# Antibody Fv design against a PVC group carrier domain

The target is a carrier domain-containing protein from the PVC group of bacteria, possibly just one domain of it.

Target sequence: MKDNKDIVKKITDYIATNYSDRVDMTRLPMQGGLISYLGIDSMHSLEILIDMESIFGIEITDELLSIKLVDNVEYLTETISRILCKTG

Starting Fv: VH: EVKLVESGGGLVQPGGSRKLSCAASGFTLRSYGMAWVRQAPGKGPEWVAFIIIVFGEEYYADTVTGRFTISRENAKNTLYLEMSSLRSEDTAMYYCARVNPRGEYGYPIDYWGQGTSVTVSS VL: DVVMTQTPLSLPVSLGDQASISCRSSQSLLDNLGNTYLHWYLQKPGQSPKLLIYKVSNRFSGVPDRFSGSGSGTDFTLKISRVEAEDLGVYFCSQQTSYPYTFGGGTKLEIK

Modelled complex:
Amino acid sequence: MKDNKDIVKKITDYIATNYSDRVDMTRLPMQGGLISYLGIDSMHSLEILIDMESIFGIEITDELLSIKLVDNVEYLTETISRILCKTG
Amino acid sequence: EVKLVESGGGLVQPGGSRKLSCAASGFTLRSYGMAWVRQAPGKGPEWVAFIIIVFGEEYYADTVTGRFTISRENAKNTLYLEMSSLRSEDTAMYYCARVNPRGEYGYPIDYWGQGTSVTVSS
Amino acid sequence: DVVMTQTPLSLPVSLGDQASISCRSSQSLLDNLGNTYLHWYLQKPGQSPKLLIYKVSNRFSGVPDRFSGSGSGTDFTLKISRVEAEDLGVYFCSQQTSYPYTFGGGTKLEIK
């Protein structure tokens, strides 16, 4: 089971790798509003979700899936942590 | 291999209804955007409907809004297009299309089915 | 809606010729992230369309290097350096920068 700080770091590293040339990483919204802050559409959001599953080696079940999951780093972190605890 | 197989086309009278199916294999719909794209004879293709499967977000061309409904059945890995109040201008080859989820490609249609023909004629 | 205009509508060639196809959009296809979602498809006779060029100038997997794409803003070009028989068909440009997504009307590449 990973510490939530490790999960957050992997998420923010991913965003920095793919989006940092257009945004200030020190002002990244962590509690909602990520999609509008990055200026991305639903296809970019789908891509982020697919990449999170790959990075963490997980499958997010259909009942947990929503656009809110991509929009909120804190919520995504908690969801990933919960999934990793169940498998680990 | 990725395959998209459309079915359900045919001749229909104006005002009629038709339901198209697209059986997908070689990938799961969950990870993609999926679309119906139509092409009238001698014309360029037209995006008709688009869905991001995992979010259930649906988009429709103005020409079909209120008349057509895109849907999916994830257990069968199948995409649908329900068409009602059909008009002669809906006559076209209807393609099932997969939208690549990678921004490095610009989210293009990376696979098209063979198409199913719909003819609206009295 | 963004209108995509292709010229010419028909392009008769001899095998081995260079071919050039123009695609013009009614507004800029450059988005706020610096991307231009302009794609090219080839529809060979009796077949469905297939992806050829993505994001203006990038060849999709398996596409020969005789195909090249270029352009920016509103003006885009697809070139074939030496036309082969397998290149015959209808070429479509497509934009996915601005909803609703739209296609050009097509350019038919055919033998003289």
């Amino acid at each position: 089971m990973k510490d939530n700080k490790d999960i957050v770091k992997k998420i923010t590293d991913y965003i920095a790798t793919n989006y940092s040339d257009r945004v200030d990483m020190t002002r990244l919204p962590m509690q909602g509003g990520l999609i509008s802050y990055l200026g991305i559409d639903s296809m970019h959001s789908l891509e982020i979700l697919i990449d999170m599953e790959s990075i963490f080696g997980i499958e997010i079940t259909d009942e947990l899936l929503s656009i809110k999951l991509v929009d909120n780093v804190e919520y995504l972190t908690e969801t990933i942590s919960r999934i990793l605890c169940k498998t680990g | 291999e990725v395959k998209l197989v459309e079915s359900g086309g045919g001749l229909v009278q104006p005002g009629g209804s038709r339901k198209l199916s697209c059986a997908a294999s070689g990938f799961t719909l969950r990870s993609y955007g999926m679309a119906w794209v139509r092409q009238a004879p001698g014309k360029g293709p037209e995006w008709v409907a688009f869905i991001i499967i995992v979010f259930g977000e649906e988009y429709y061309a103005d020409t079909v809004t209120g008349r057509f409904t895109i849907s999916r059945e994830n257990a069968k890995n199948t995409l649908y297009l329900e068409m009602s109040s059909l008009r002669s201008e809906d006559t076209a080859m209807y393609y099932c299309a997969r939208v690549n989820p990678r921004g490095e490609y610009g989210y293009p249609i990376d696979y098209w089915g063979q198409g199913t023909s719909v003819t609206v004629s009295s | 809606d963004v209108v995509m205009t292709q010229t010419p509508l028909s392009l008769p060639v001899s095998l081995g010729d260079q071919a050039s196809i123009s695609c013009r959009s009614s507004q800029s296809l450059l988005d706020n992230l610096g991307n231009t979602y302009l794609h090219w498809y080839l529809q060979k006779p009796g077949q469905s369309p297939k992806l050829l060029i993505y994001k203006v100038s990038n060849r999709f997997s398996g596409v020969p290097d005789r195909f090249s794409g270029s352009g920016s803003g509103t003006d885009f070009t697809l070139k074939i350096s030496r036309v082969e028989a397998e290149d015959l068909g209808v070429y479509f440009c497509s934009q996915q920068t601005s909803y609703p997504y739209t296609f050009g009307g097509g350019t038919k590449l055919e033998i003289k």

The site centers on the helical stretch S42–E53, flanked by R22, G39–D41 and E59–V70. Binder residues carry H: (heavy) or L: (light), and target residues have no prefix. Numbering is sequential along each chain, not a standard antibody scheme. All structures and binding outcomes here are computed, and none has been measured.

## 1. H:R102K/H:Y107R

In CDR-H3, H:R102 forms a salt bridge with D51, while H:Y107 lies against M43 and H44 and hydrogen-bonds to H44 and E47. Predicted affinity is higher than for the starting design, and both edits are kept.

H:K102 retains the D51 bridge. H:R107 still contacts M43 and H44 and adds a bridge to D41. Extra positive charge plausibly suits this acidic surface, though neither edit is tested alone.

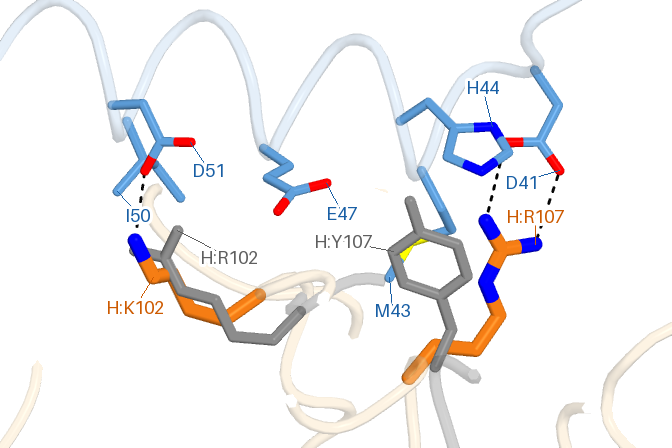
H:Y107R and H:R102K near D41, H44 and D51, with old side chains gray, new ones orange and target residues blue. Here and below, any dashes link polar atoms that lie close in one sampled model; only those that persist from model to model count as bonds in the text.

## 2. H:N100F/H:R107E/L:L33V

H:N100 grazes M43, H:R107 pairs with D41, and L:L33 rests on Y19, R22 and H44. With these edits, the binder is predicted to bind far worse than the best design so far.

No reliable pose emerges. Glutamate facing D41 could be repelled, but the other edits may contribute.

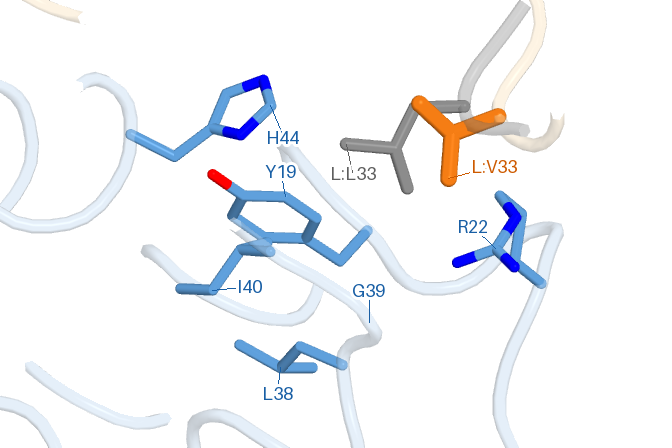
L:L33V overlaid on the earlier pose, near Y19, R22 and H44.

## 3. H:V54Y/L:N32T/L:L33Q

H:V54 in CDR-H2 contacts L46 and L65. In CDR-L1, L:N32 hydrogen-bonds to R22 and the G39 backbone, beside L:L33. Predicted affinity drops sharply.

H:Y54 lies against L49 and L65, L:T32 has no stable contact, and L:Q33 keeps only R22. L:Y37 also loses its hydrogen bond to H44. A weakened light-chain grip may explain the drop.

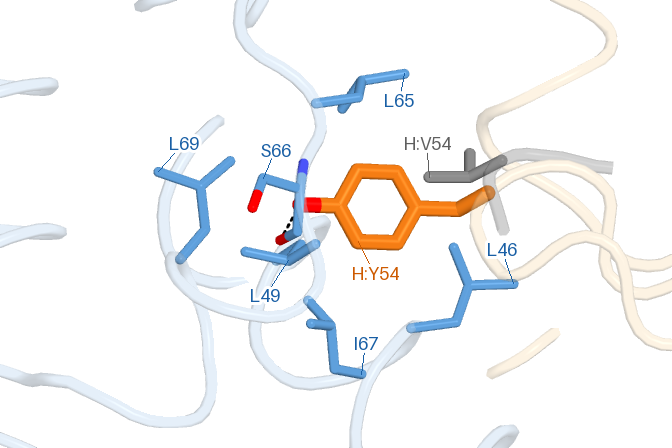
H:V54Y beside L46, L49 and L65.

## 4. H:V54A

This edit shortens the side chain facing L46 and L65. Per the model, it probably enhances recognition of the target, and it is carried forward.

Alanine only brushes those leucines, but H:R30 gains a bridge to E59 and contact with L65. Less bulk may let the neighboring loop settle closer.

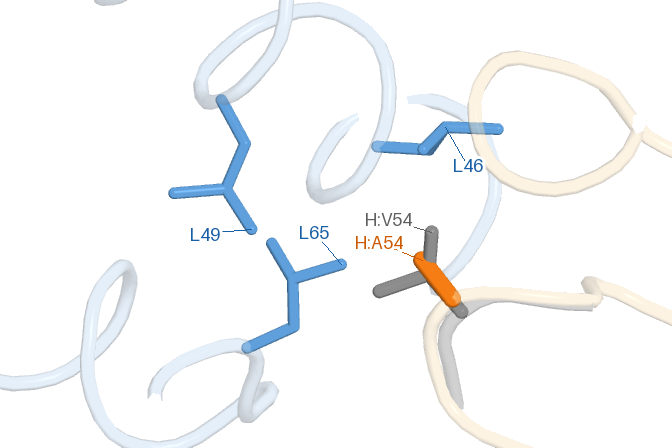
H:V54A beside L46, L49 and L65.

## 5. H:R30K

H:R30 in CDR-H1 bridges to E53, E59 and D62, hydrogen-bonds to the I60 backbone and touches L65. The variant is expected to roughly equal the best design so far, and is not adopted.

Lysine keeps E59, D62 and I60 but loses E53 and L65. Positive charge seems to matter more than the exact partners.

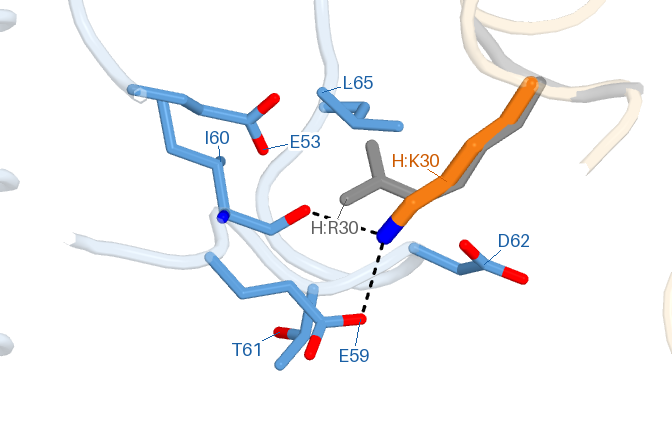
H:R30K near E53, E59, I60 and D62.

## 6. H:R107's neighbor at H44: L:L33I

L:L33 rests on R22 and H44, with its backbone hydrogen-bonded to R22. Predicted binding is essentially unchanged, so leucine stays.

Isoleucine preserves these contacts and adds Y19. The two similarly sized hydrophobic side chains appear interchangeable.

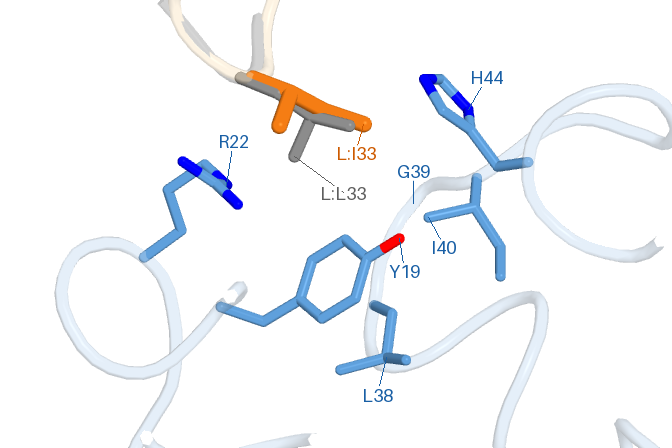
L:L33I beside Y19, R22 and H44.

## 7. H:Y59H/H:R107Y

H:Y59 skims S42, and H:R107 engages D41, M43 and H44. Modelled affinity is similar to that of the best design so far, and neither edit is kept.

H:H59 makes no lasting contact. H:Y107 lies against M43, H44 and E47 and hydrogen-bonds to E47, which may offset the lost D41 bridge.

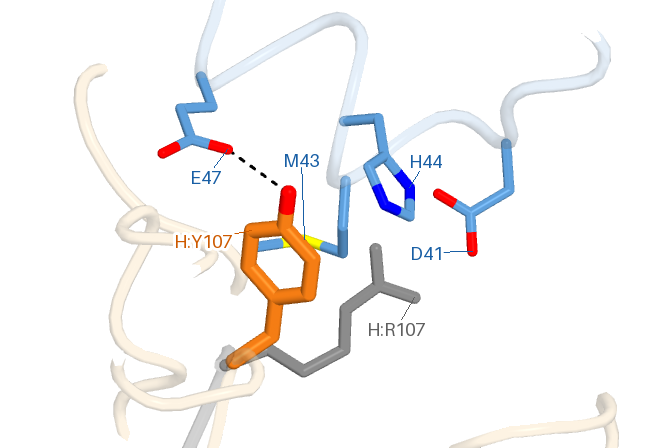
H:R107Y near D41, M43, H44 and E47.

## 8. H:G33Y/H:F55L

H:G33 scarcely reaches L46, while H:F55 spreads across S42, S45, L46, L49, S66 and I67. With both edits, the binder should bind much worse, according to the model.

Its placement becomes uncertain. Tyrosine may not fit where glycine sat, and leucine may cover the patch less fully than a ring. These effects cannot be separated.

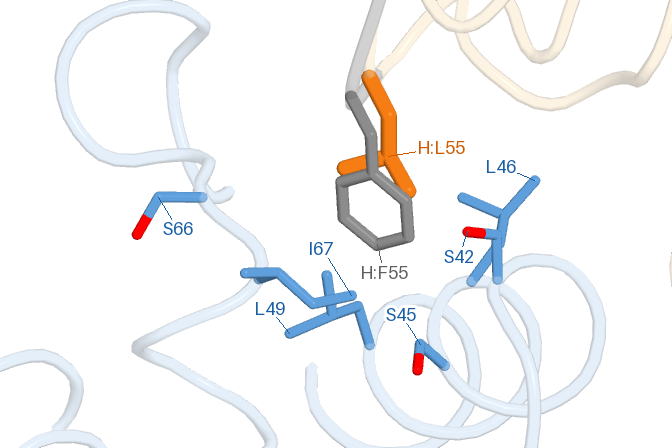
H:F55L near S45, L46, L49 and I67.

## 9. H:R30E/H:E57D

H:R30 pairs with E53, E59 and D62, and H:E57 hydrogen-bonds to S42. Predicted affinity falls steeply.

H:D57 keeps its hydrogen bond, but H:E30 loses the bridges and sits near the like-charged D62. Charge reversal is the likelier cause, although L:N32 also loses its bond to G39.

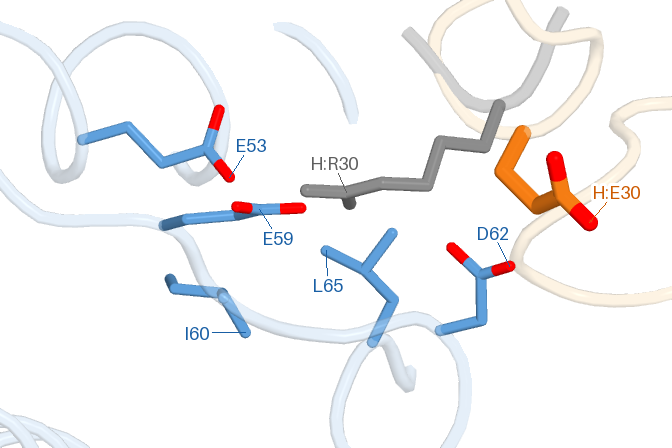
H:R30E near E53, E59 and D62.

## 10. H:Y59R/H:N100K/L:N32T

H:Y59 and H:N100 lightly touch S42 and M43, respectively, and L:N32 hydrogen-bonds to the G39 backbone. The model suggests these edits probably impair recognition severely.

There is no dependable pose to explain why. Despite the acidic site, added positive charge evidently does not guarantee a gain.

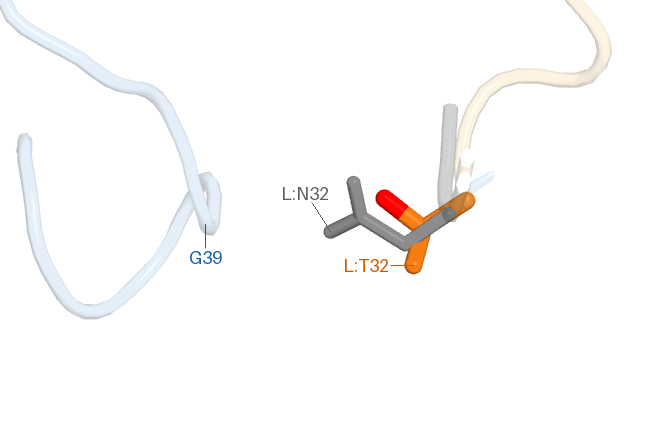
L:N32T overlaid on the earlier pose, near G39.

## 11. H:I52T/H:Y59K

H:I52 sits against S42, M43 and L46, while H:Y59 is marginal at S42. The variant is expected to fall short of the best design so far in binding.

H:T52 gains a hydrogen bond to S42 but loses M43, and H:K59 finds no regular partner. The polar bond may not repay the lost hydrophobic contact. Contacts from H:R30 to E59, H:F55 to S42 and L:N32 to G39 also disappear.

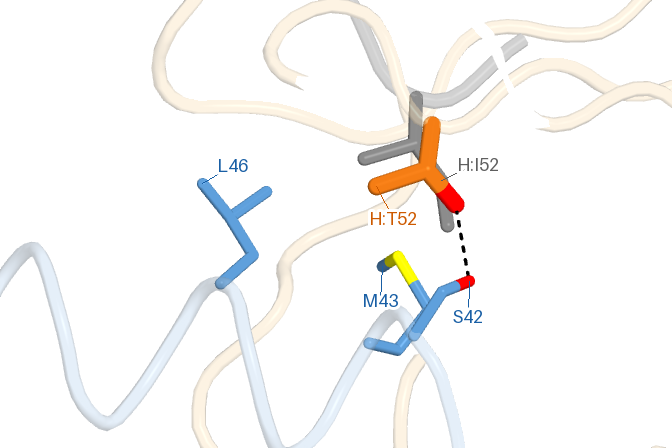
H:I52T beside S42, M43 and L46.

## 12. H:A54Y/H:E57Y/L:L33Q

H:A54 brushes L46 and L65, H:E57 hydrogen-bonds to S42, and L:L33 contacts R22 and H44. Computed binding is greatly reduced.

H:Y54 reaches L46, L49, I50 and L65 and hydrogen-bonds to E53, while H:Y57 lies against S42 and I67. However, L:Q33 loses H44, and the H:R107–D41 and L:N32–G39 links break. The bulky rings may displace the binder, but L:L33Q accompanies both variants with H:Y54, so the cause remains unresolved.

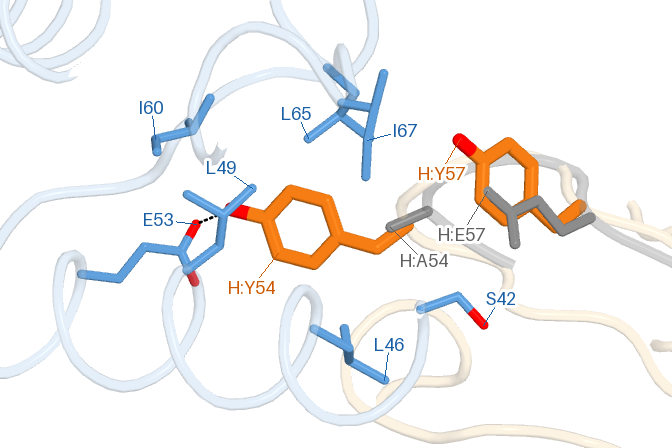
H:A54Y and H:E57Y near S42, L46, E53 and I67.

## 13. H:S31N/H:K102R/L:Y101R

H:S31 grazes L46 and I50, H:K102 pairs with D51, and L:Y101 in CDR-L3 just reaches M43. Predicted affinity is higher than for the best design so far, and all three edits are kept.

H:R102 bridges to both E47 and D51, and H:R107 also pairs with E47, although H:R30 loses E59 and D62. H:N31 remains marginal and L:R101 has no persistent contact. Better charge pairing around E47 may explain the gain, but no edit is isolated.

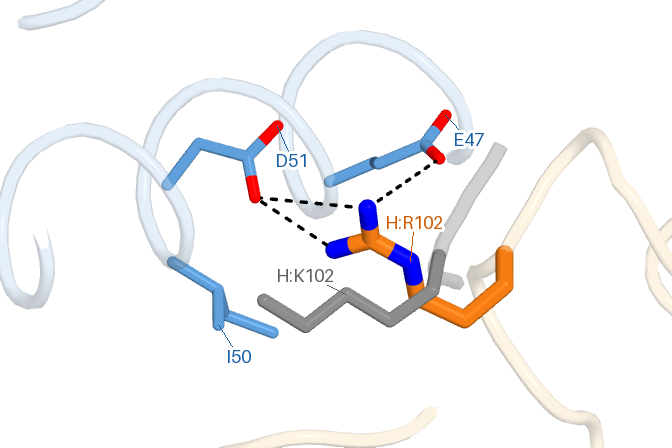
H:K102R near E47, I50 and D51.

## 14. H:R30K/H:I52F

H:R30 now contacts E53, the I60 backbone and L65, while H:I52 meets S42, M43 and L46. With these edits, the binder is predicted to bind far worse.

The model cannot place it with confidence. H:R30K alone is tolerated in variant 5, on an earlier background, so crowding by phenylalanine is the stronger suspect.

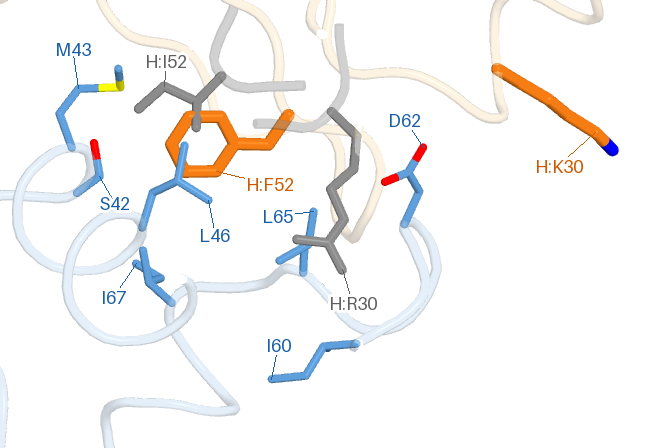
H:I52F and H:R30K near M43, L46, I60 and D62.

## 15. L:Y99T

L:Y99 in CDR-L3 makes only glancing contact with D41. Predicted affinity stays about the same, and the edit is not adopted.

Threonine has no consistent contact, suggesting that the ring contributes little.

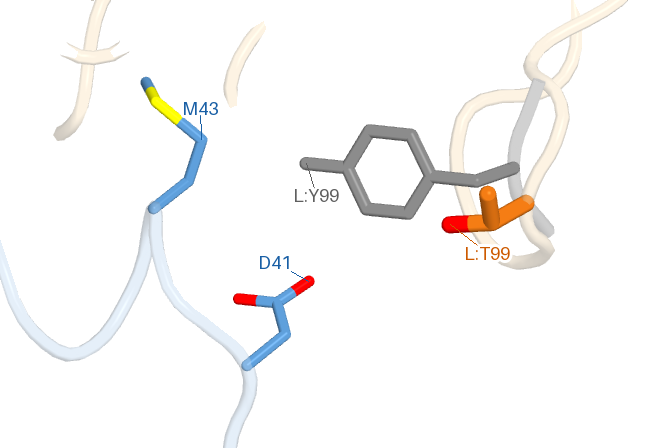
L:Y99T near D41 and M43.

## Resulting design

Variant 13 is the best overall, with a confidently modelled interface and far better predicted binding than the start. Its net edits are H:S31N/H:V54A/H:Y107R/L:Y101R, since H:102 returns to arginine.

Final Fv: VH: EVKLVESGGGLVQPGGSRKLSCAASGFTLRNYGMAWVRQAPGKGPEWVAFIIIAFGEEYYADTVTGRFTISRENAKNTLYLEMSSLRSEDTAMYYCARVNPRGEYGRPIDYWGQGTSVTVSS VL: DVVMTQTPLSLPVSLGDQASISCRSSQSLLDNLGNTYLHWYLQKPGQSPKLLIYKVSNRFSGVPDRFSGSGSGTDFTLKISRVEAEDLGVYFCSQQTSYPRTFGGGTKLEIK

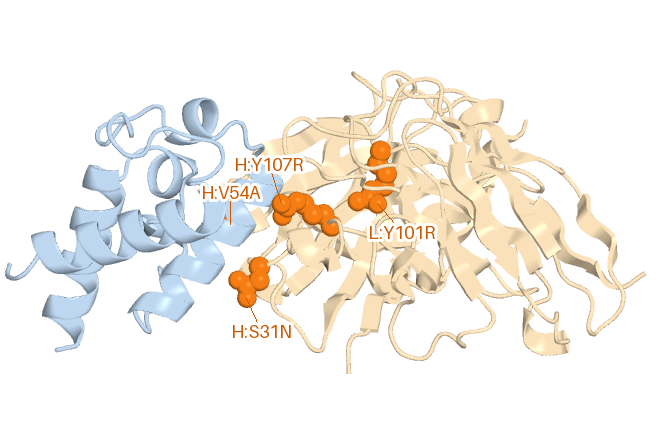
The final complex, with the target pale blue, the binder pale orange and side chains that differ from the start as orange spheres.

## What the target wants

The predictions favor a hydrophobic center bordered by well-placed positive charges. H:F50, H:I52, H:V99 and H:P101 cover M43 and L46, and the H:F55 ring extends to L49 and I67. H:52 appears to suit a medium aliphatic side chain, and H:54 a small one.

Around this center, the predictions favor arginine or lysine at H:30, facing E53, E59 and D62, and at H:102, facing D51. Arginine at H:107 engages H44 and a nearby acid, though tyrosine also appears workable. H:E57 hydrogen-bonds to S42, as the H:G103 backbone does to E47. On the light chain, leucine or isoleucine suits L:33, against R22.

The disfavored variants all combine edits, so the cautions are tentative. They argue against acids at H:30 or H:107, aromatic bulk at H:33, H:52 or H:54, shrinking H:I52 or H:F55, replacing H:N100, and the CDR-L1 edits L:N32T and L:L33Q.